The target is heavy metal-associated isoprenylated plant protein 16-like, from Lamiales.

Target sequence: MKQKIVIKVSMNDEKSRSKALKISVCVSGVESAALTGGGKNQVEVVGEGIDAVELTRRLRKNVAYAELVSVGEGKKEAP

Starting binder: MDLEKVLKAFVTTAENMTNKELAEAIADLADELLEQAKKDGKDVEEFRKKMDKAFSAVIKAKEEQS

Predicted structure:
């Protein structure tokens, strides 16, 4: 089952955003990550078997405040 | 950690990154993956070659997009 996970992260510089993407690709099951949102303050990951809680926890610990926004099947959020 | 899987995920992710984000991530990820390969007892030089090839391809692709 392909998952799409969106996490809001309080990233304010290129270094934080780069670190968030690096952490995301290192999480088991992640196949890709992208920065989304108007201020590029959301990380969107796609993959299978992703532990969304663990991903959020790693971002919160290593980058900045992070909040899990959504978890869904490999489509954009919402109907 | 499955080093080749992480490298593949990064290559895919790089399509969504700015050039500056990519440069920062490459430097940081390279150090981490090589250290992990060393800890795993893998052939570090062989993995470095795979990694350099993948990073070079990504950088070249981004230059052609800009």

All structures and binding outcomes here are computed predictions, and none comes from an experiment.

## Glutamate to aspartate

What does E21D do in the binder's second helix? It is predicted to impair binding. E21 forms a salt bridge with target R17 and a backbone hydrogen bond to target S18, while the new candidate cannot be placed reliably. Aspartate keeps the charge but may lack the reach. The starting design remains the running best.

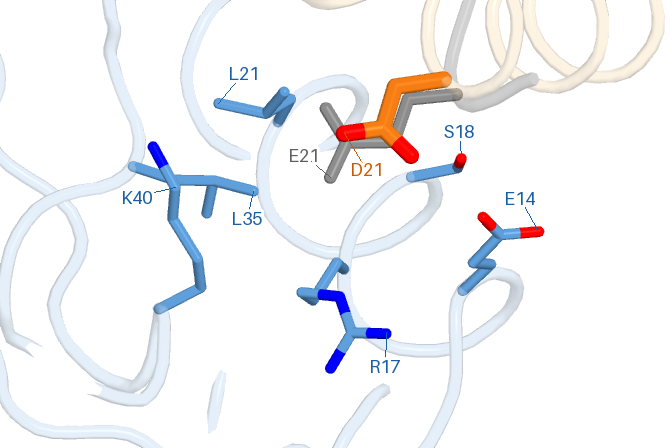
E21D near target E14, R17 and S18, with the old side chain gray, the new one orange and target residues blue. In every panel, a dashed line is a polar contact in that particular model; only those that persist from model to model count as bonds in the text.

## Larger side chains in the first helix

How do T12W and N16Q fare? Computed binding goes down sharply. Binder T12 and N16 rest against target S32 and A34, on a strand, and the altered binder has no dependable pose. The extra bulk may fit poorly here, though neither change is tested alone.

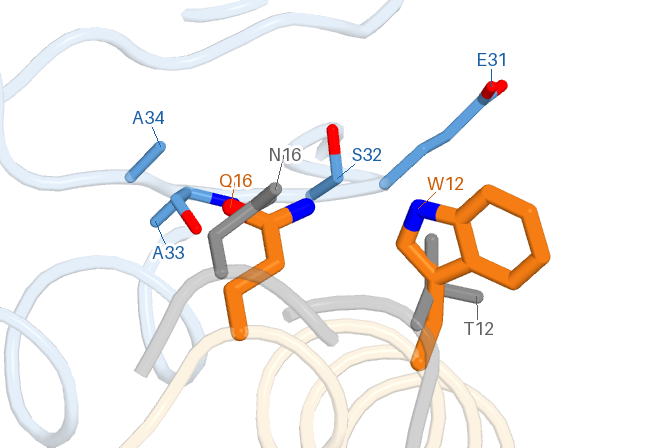
T12W and N16Q beside target E31, S32, A33 and A34.

## A pair of amides

What about T12N with E21Q? The pair is predicted to stabilize the complex and becomes the running best. Where T12 touched target S32, N12 hydrogen-bonds to the backbone of target E31. Q21 gives up the salt bridge with target R17, keeps the backbone bond to S18 and adds a hydrogen bond to E14. An amide can donate to that acidic residue, whereas glutamate would tend to repel it. Either change could be responsible.

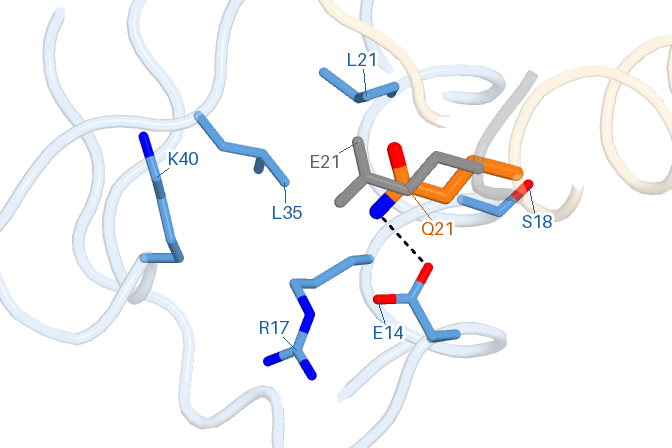
E21Q among target E14, R17, S18 and L21.

## Swapping shapes

What happens with V6F, F10I and K20R? Together they are predicted to be strongly deleterious. The original residues touch target C26, V25 and E14, respectively, and the candidate's placement becomes uncertain. Exchanging large and small side chains may spoil the fit against the target helix, but the cause is unresolved.

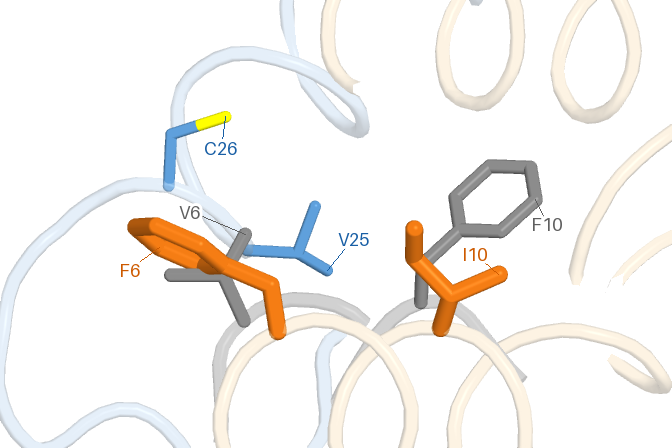
V6F and F10I opposite target V25 and C26.

## Between helix and strand

How does the binder respond to A9I and T13D? Predicted binding falls steeply. Binder A9 sits against target V25 and E31, while T13 touches target L21, V25 and A33 and hydrogen-bonds to the A33 backbone. No convincing pose emerges afterward. Isoleucine may crowd its site, and aspartate would bring a charge into largely nonpolar surroundings.

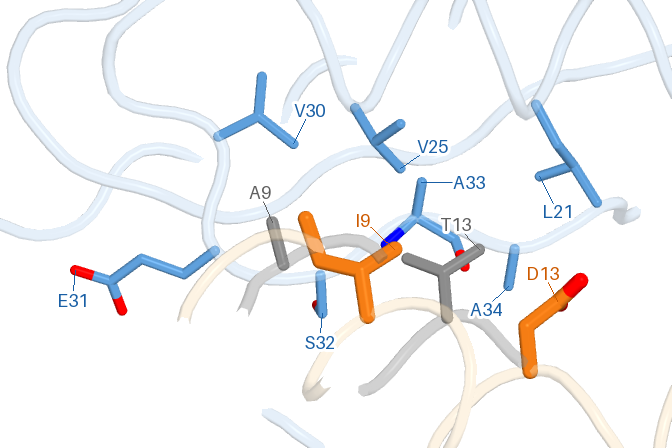
A9I and T13D with target L21, V25, E31 and A33.

## Valine to alanine

What is the effect of V6A alone? It is predicted to destabilize the complex. Binder V6 leans on target C26, whereas alanine only grazes target V25. Binder M1 moves against C26 but apparently does not compensate, suggesting that position 6 needs more nonpolar surface than a methyl group offers.

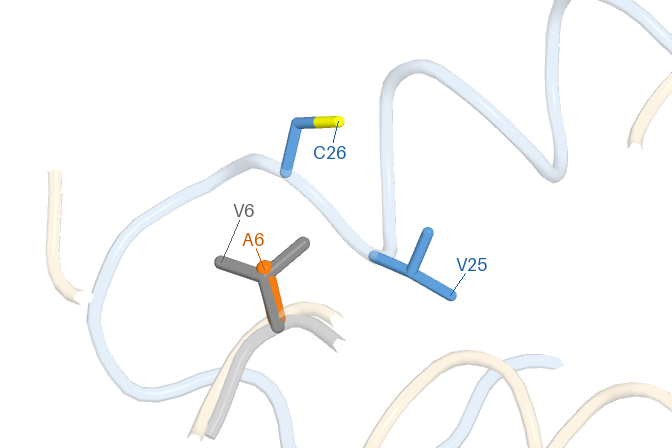
V6A next to target V25 and C26.

## Alanine to valine

And A25V, in the binder's second helix? This change is predicted to improve binding and joins the running best. Alanine made a backbone hydrogen bond to target S18, while valine nestles against S18 and K22. Its added carbons probably fill space along the target helix. That appears to outweigh binder Q21 losing its hold on target S18 and T13 slipping off target L21.

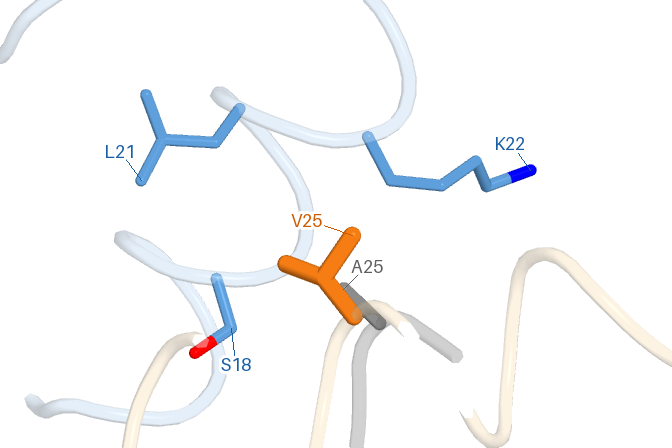
A25V facing target S18, L21 and K22.

## An aromatic ring in the second helix

What comes of E24Y, D31V and S66Q? Computed binding goes up, and all three are carried forward. Binder E24 hydrogen-bonded to target S18, while Y24 lies against both S18 and K15, where a ring can cover the lysine's hydrocarbon stem. Binder positions 31 and 66 stay clear of the target, making tyrosine the likeliest contributor, though it is not isolated.

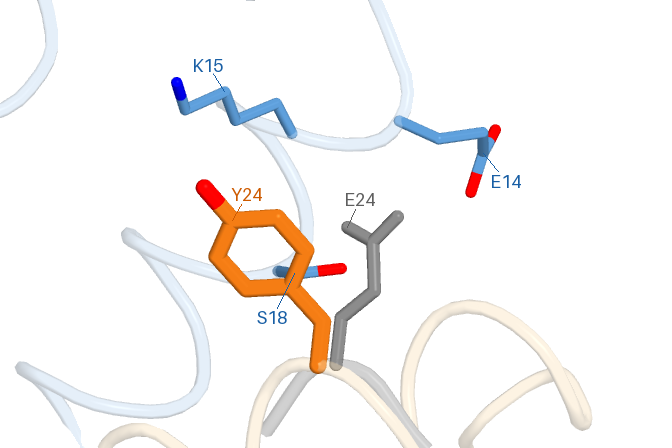
E24Y beside target E14, K15 and S18.

## Serine, phenylalanine and leucine

How do M1S, K8F and V25L compare with the running best? They are predicted to impair binding severely. Serine loses the faint contact of binder M1 with target C26, and F8 merely brushes target E31, as K8 did. L25 keeps contact with target K22, reaches L21 and makes a backbone hydrogen bond to S18. Other contacts appear, but binder N16 loses its bond to the target A33 backbone. Leucine may shift the binder, though the contacts hardly explain so large a drop.

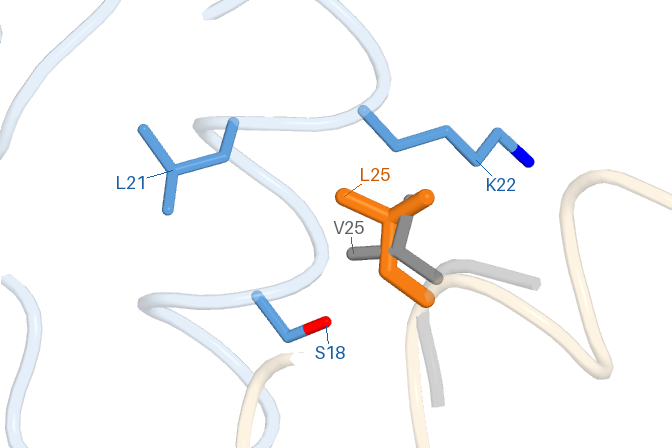
V25L near target S18, L21 and K22.

## Charges on the third helix

What do K53R, A57E and A61E do? They are predicted to destabilize the complex substantially. None of these binder positions holds a contact with the target before or after, so the interface offers no explanation. The new charges might disturb the binder's own fold.

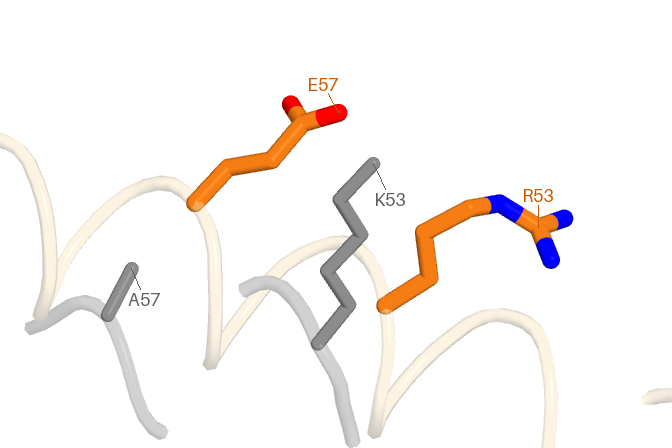
K53R and A57E, with the old binder laid onto the new pose and no target residue close enough to draw.

## Aspartate to glutamate

Does D52E matter? It is predicted to be neutral, and the running best stays as it is. This third-helix position keeps its charge and engages the target in neither form.

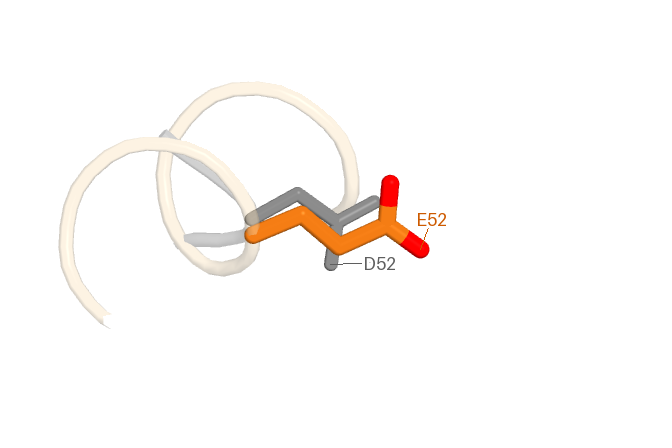
D52E, with no target residue near enough to show.

## Proline and methionine

What follows from E15P with K42M? Computed binding goes down. Neither binder position makes lasting contact with the target in either version. Proline lacks the backbone hydrogen that a helix relies on, so it may distort the first helix near N16, although the loop change K42M could also contribute.

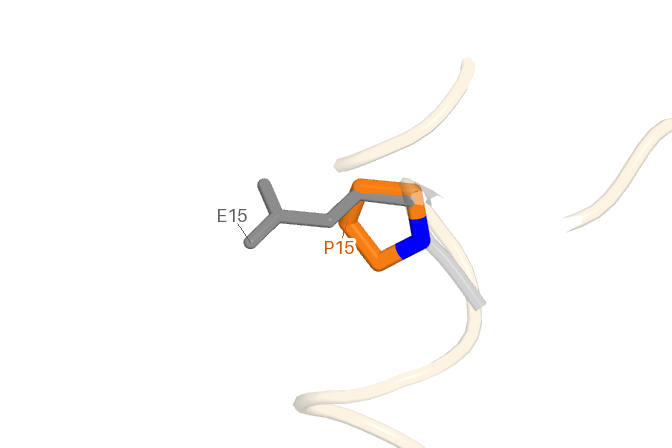
E15P, with no target residue in drawing range.

## Long side chains at the interface

How does a candidate with A9R, Q21Y and V25K perform? It is predicted to be highly deleterious. In the running best, A9 touches target V25 and E31, Q21 bonds to target E14, and binder V25 meets target S18 and K22. Afterward, the pose is unreliable. Arginine may be too large for its site, and the new lysine could repel target K22.

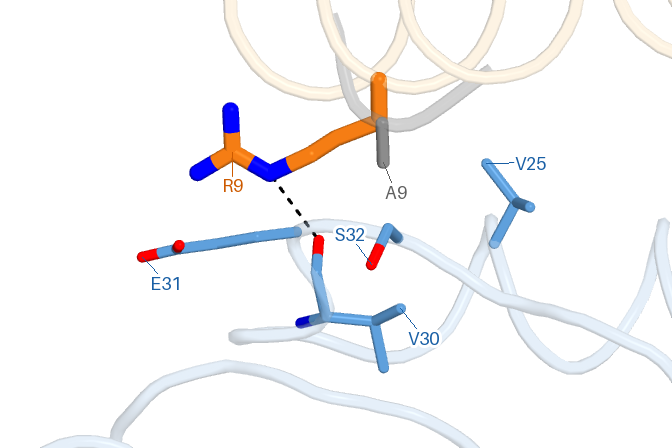
A9R near target V25, V30, E31 and S32.

## Two nonpolar replacements

What about K8L and Q21V? The combination is predicted to impair binding. L8 skims target E31 just as lysine did. V21 touches target S18 and makes a backbone bond to it, but has no amide to bond with target E14. Binder V25 also loses contact with target K22. These losses plausibly account for the decline.

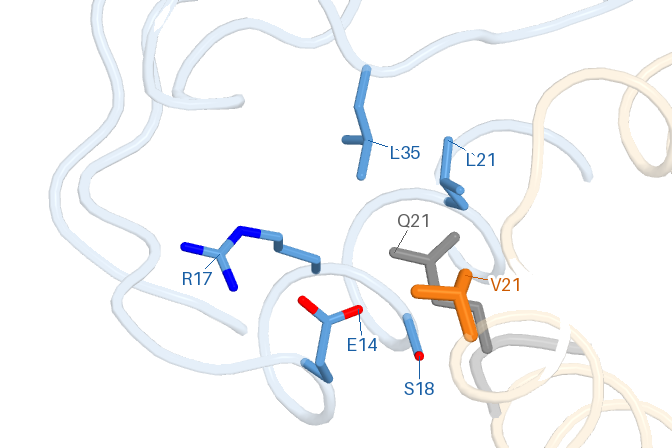
Q21V among target E14, R17, S18 and L21.

## Methionine and arginine

What is the result of K20M with A30R? Computed binding is essentially unchanged, so neither is kept. Binder K20 only brushes target E14 and S18, while methionine settles against E14. Binder position 30 stays off the target. The closer contact brings no evident gain in this pairing.

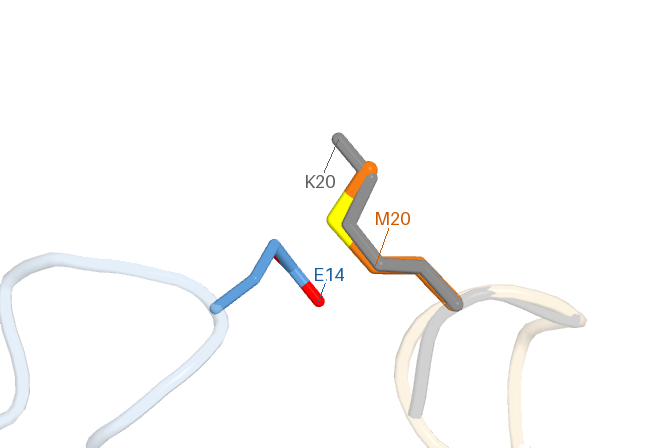
K20M beside target E14.

## An alanine and two acids

How do F10A, N16D and K20E fare? Predicted binding drops a long way. Binder F10 lightly touches target V25, N16 bonds to the target A33 backbone, and K20 lies near target E14. The candidate finds no trustworthy pose. Aspartate lacks asparagine's side-chain donor, glutamate could repel E14, and removing the ring might loosen the binder's core. Any of these may contribute.

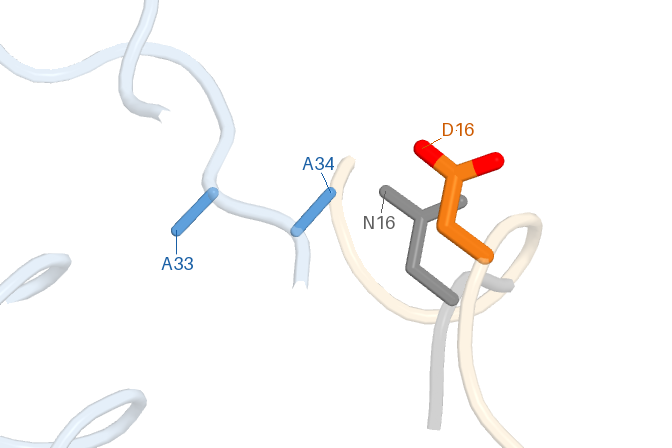
N16D next to target A33 and A34.

## Methionine in different company

What if K20M comes with A23G and A61R? This set is predicted to be beneficial and becomes the running best. M20 again rests on target E14, which lysine only grazed, and binder M1 closes in on target C26. Binder positions 23 and 61 do not engage the target. Since K20M gave no predicted gain alongside A30R, it cannot simply take the credit, and its partners may act indirectly.

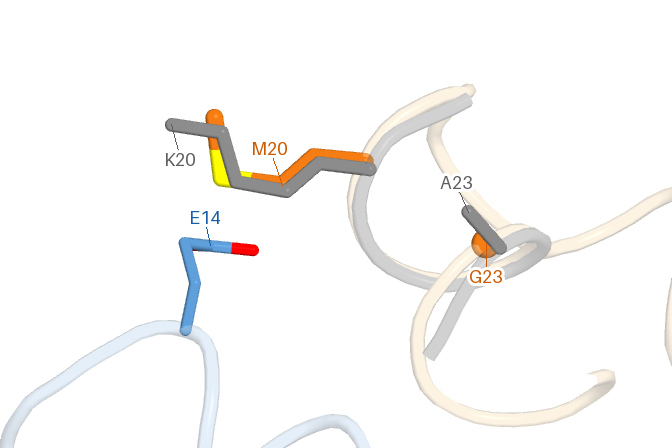
K20M and A23G with target E14.

## Isoleucine and glutamate

What do V6I and Y24E do together? They are predicted to destabilize the complex. Binder I6 touches target C26 as valine did, but M1 loses that contact. Restoring binder E24 retains contact with target S18 and gives up K15. This fits a useful role for tyrosine, although V6I may share the blame.

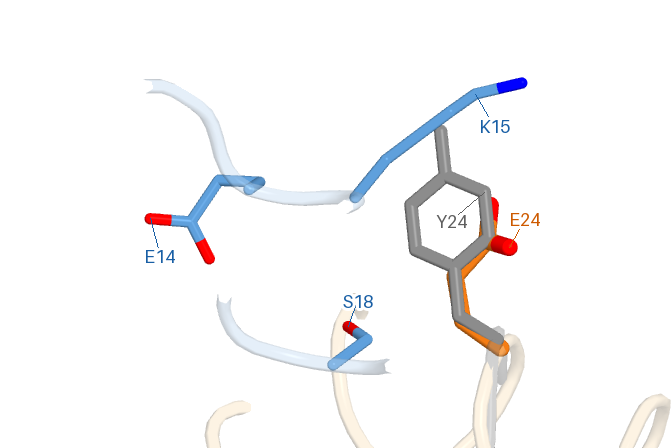
Y24E near target E14, K15 and S18.

## What this target wants

The best design overall carries T12N, K20M, E21Q, A23G, E24Y, A25V, D31V, A61R and S66Q. It is predicted to bind far better than the starting design, with a confidently modelled interface.

Final binder: MDLEKVLKAFVNTAENMTNMQLGYVIADLAVELLEQAKKDGKDVEEFRKKMDKAFSAVIKRKEEQQ

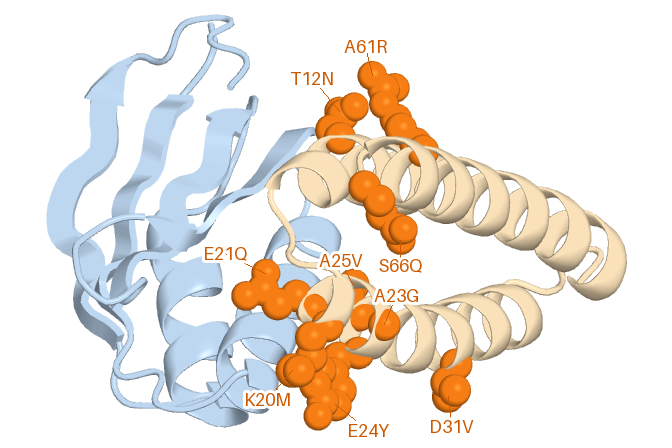
The final complex, with the target pale blue, the binder pale orange and side chains that differ from the start as orange spheres.

On the binder's first helix, the predictions favor a medium nonpolar residue such as V6 against target C26, and a small A9 against target V25 and E31. Compact, uncharged polar side chains suit the target strand, where binder N12 bonds to the E31 backbone and T13 and N16 bond to that of A33. Just beyond the helix, binder M17 covers target L21.

On the second helix, they favor an amide at position 21 for target E14, with M20 alongside, an aromatic ring at 24 over target K15 and S18, and valine at 25 against target S18 and K22. Binder D28 and E32 form salt bridges with target K22, D28 also pairs with K19, and L29 rests against K22, though these three positions are never varied.

The predictions argue against alanine at binder position 6 and aspartate at 21. More tentatively, because the changes come in groups, they disfavor bulk at 9 and 12, acids at 13 and 16, longer side chains at 25 and proline in the first helix. Even positions away from the target need care, since a set of charged changes on the third helix sharply lowers computed binding.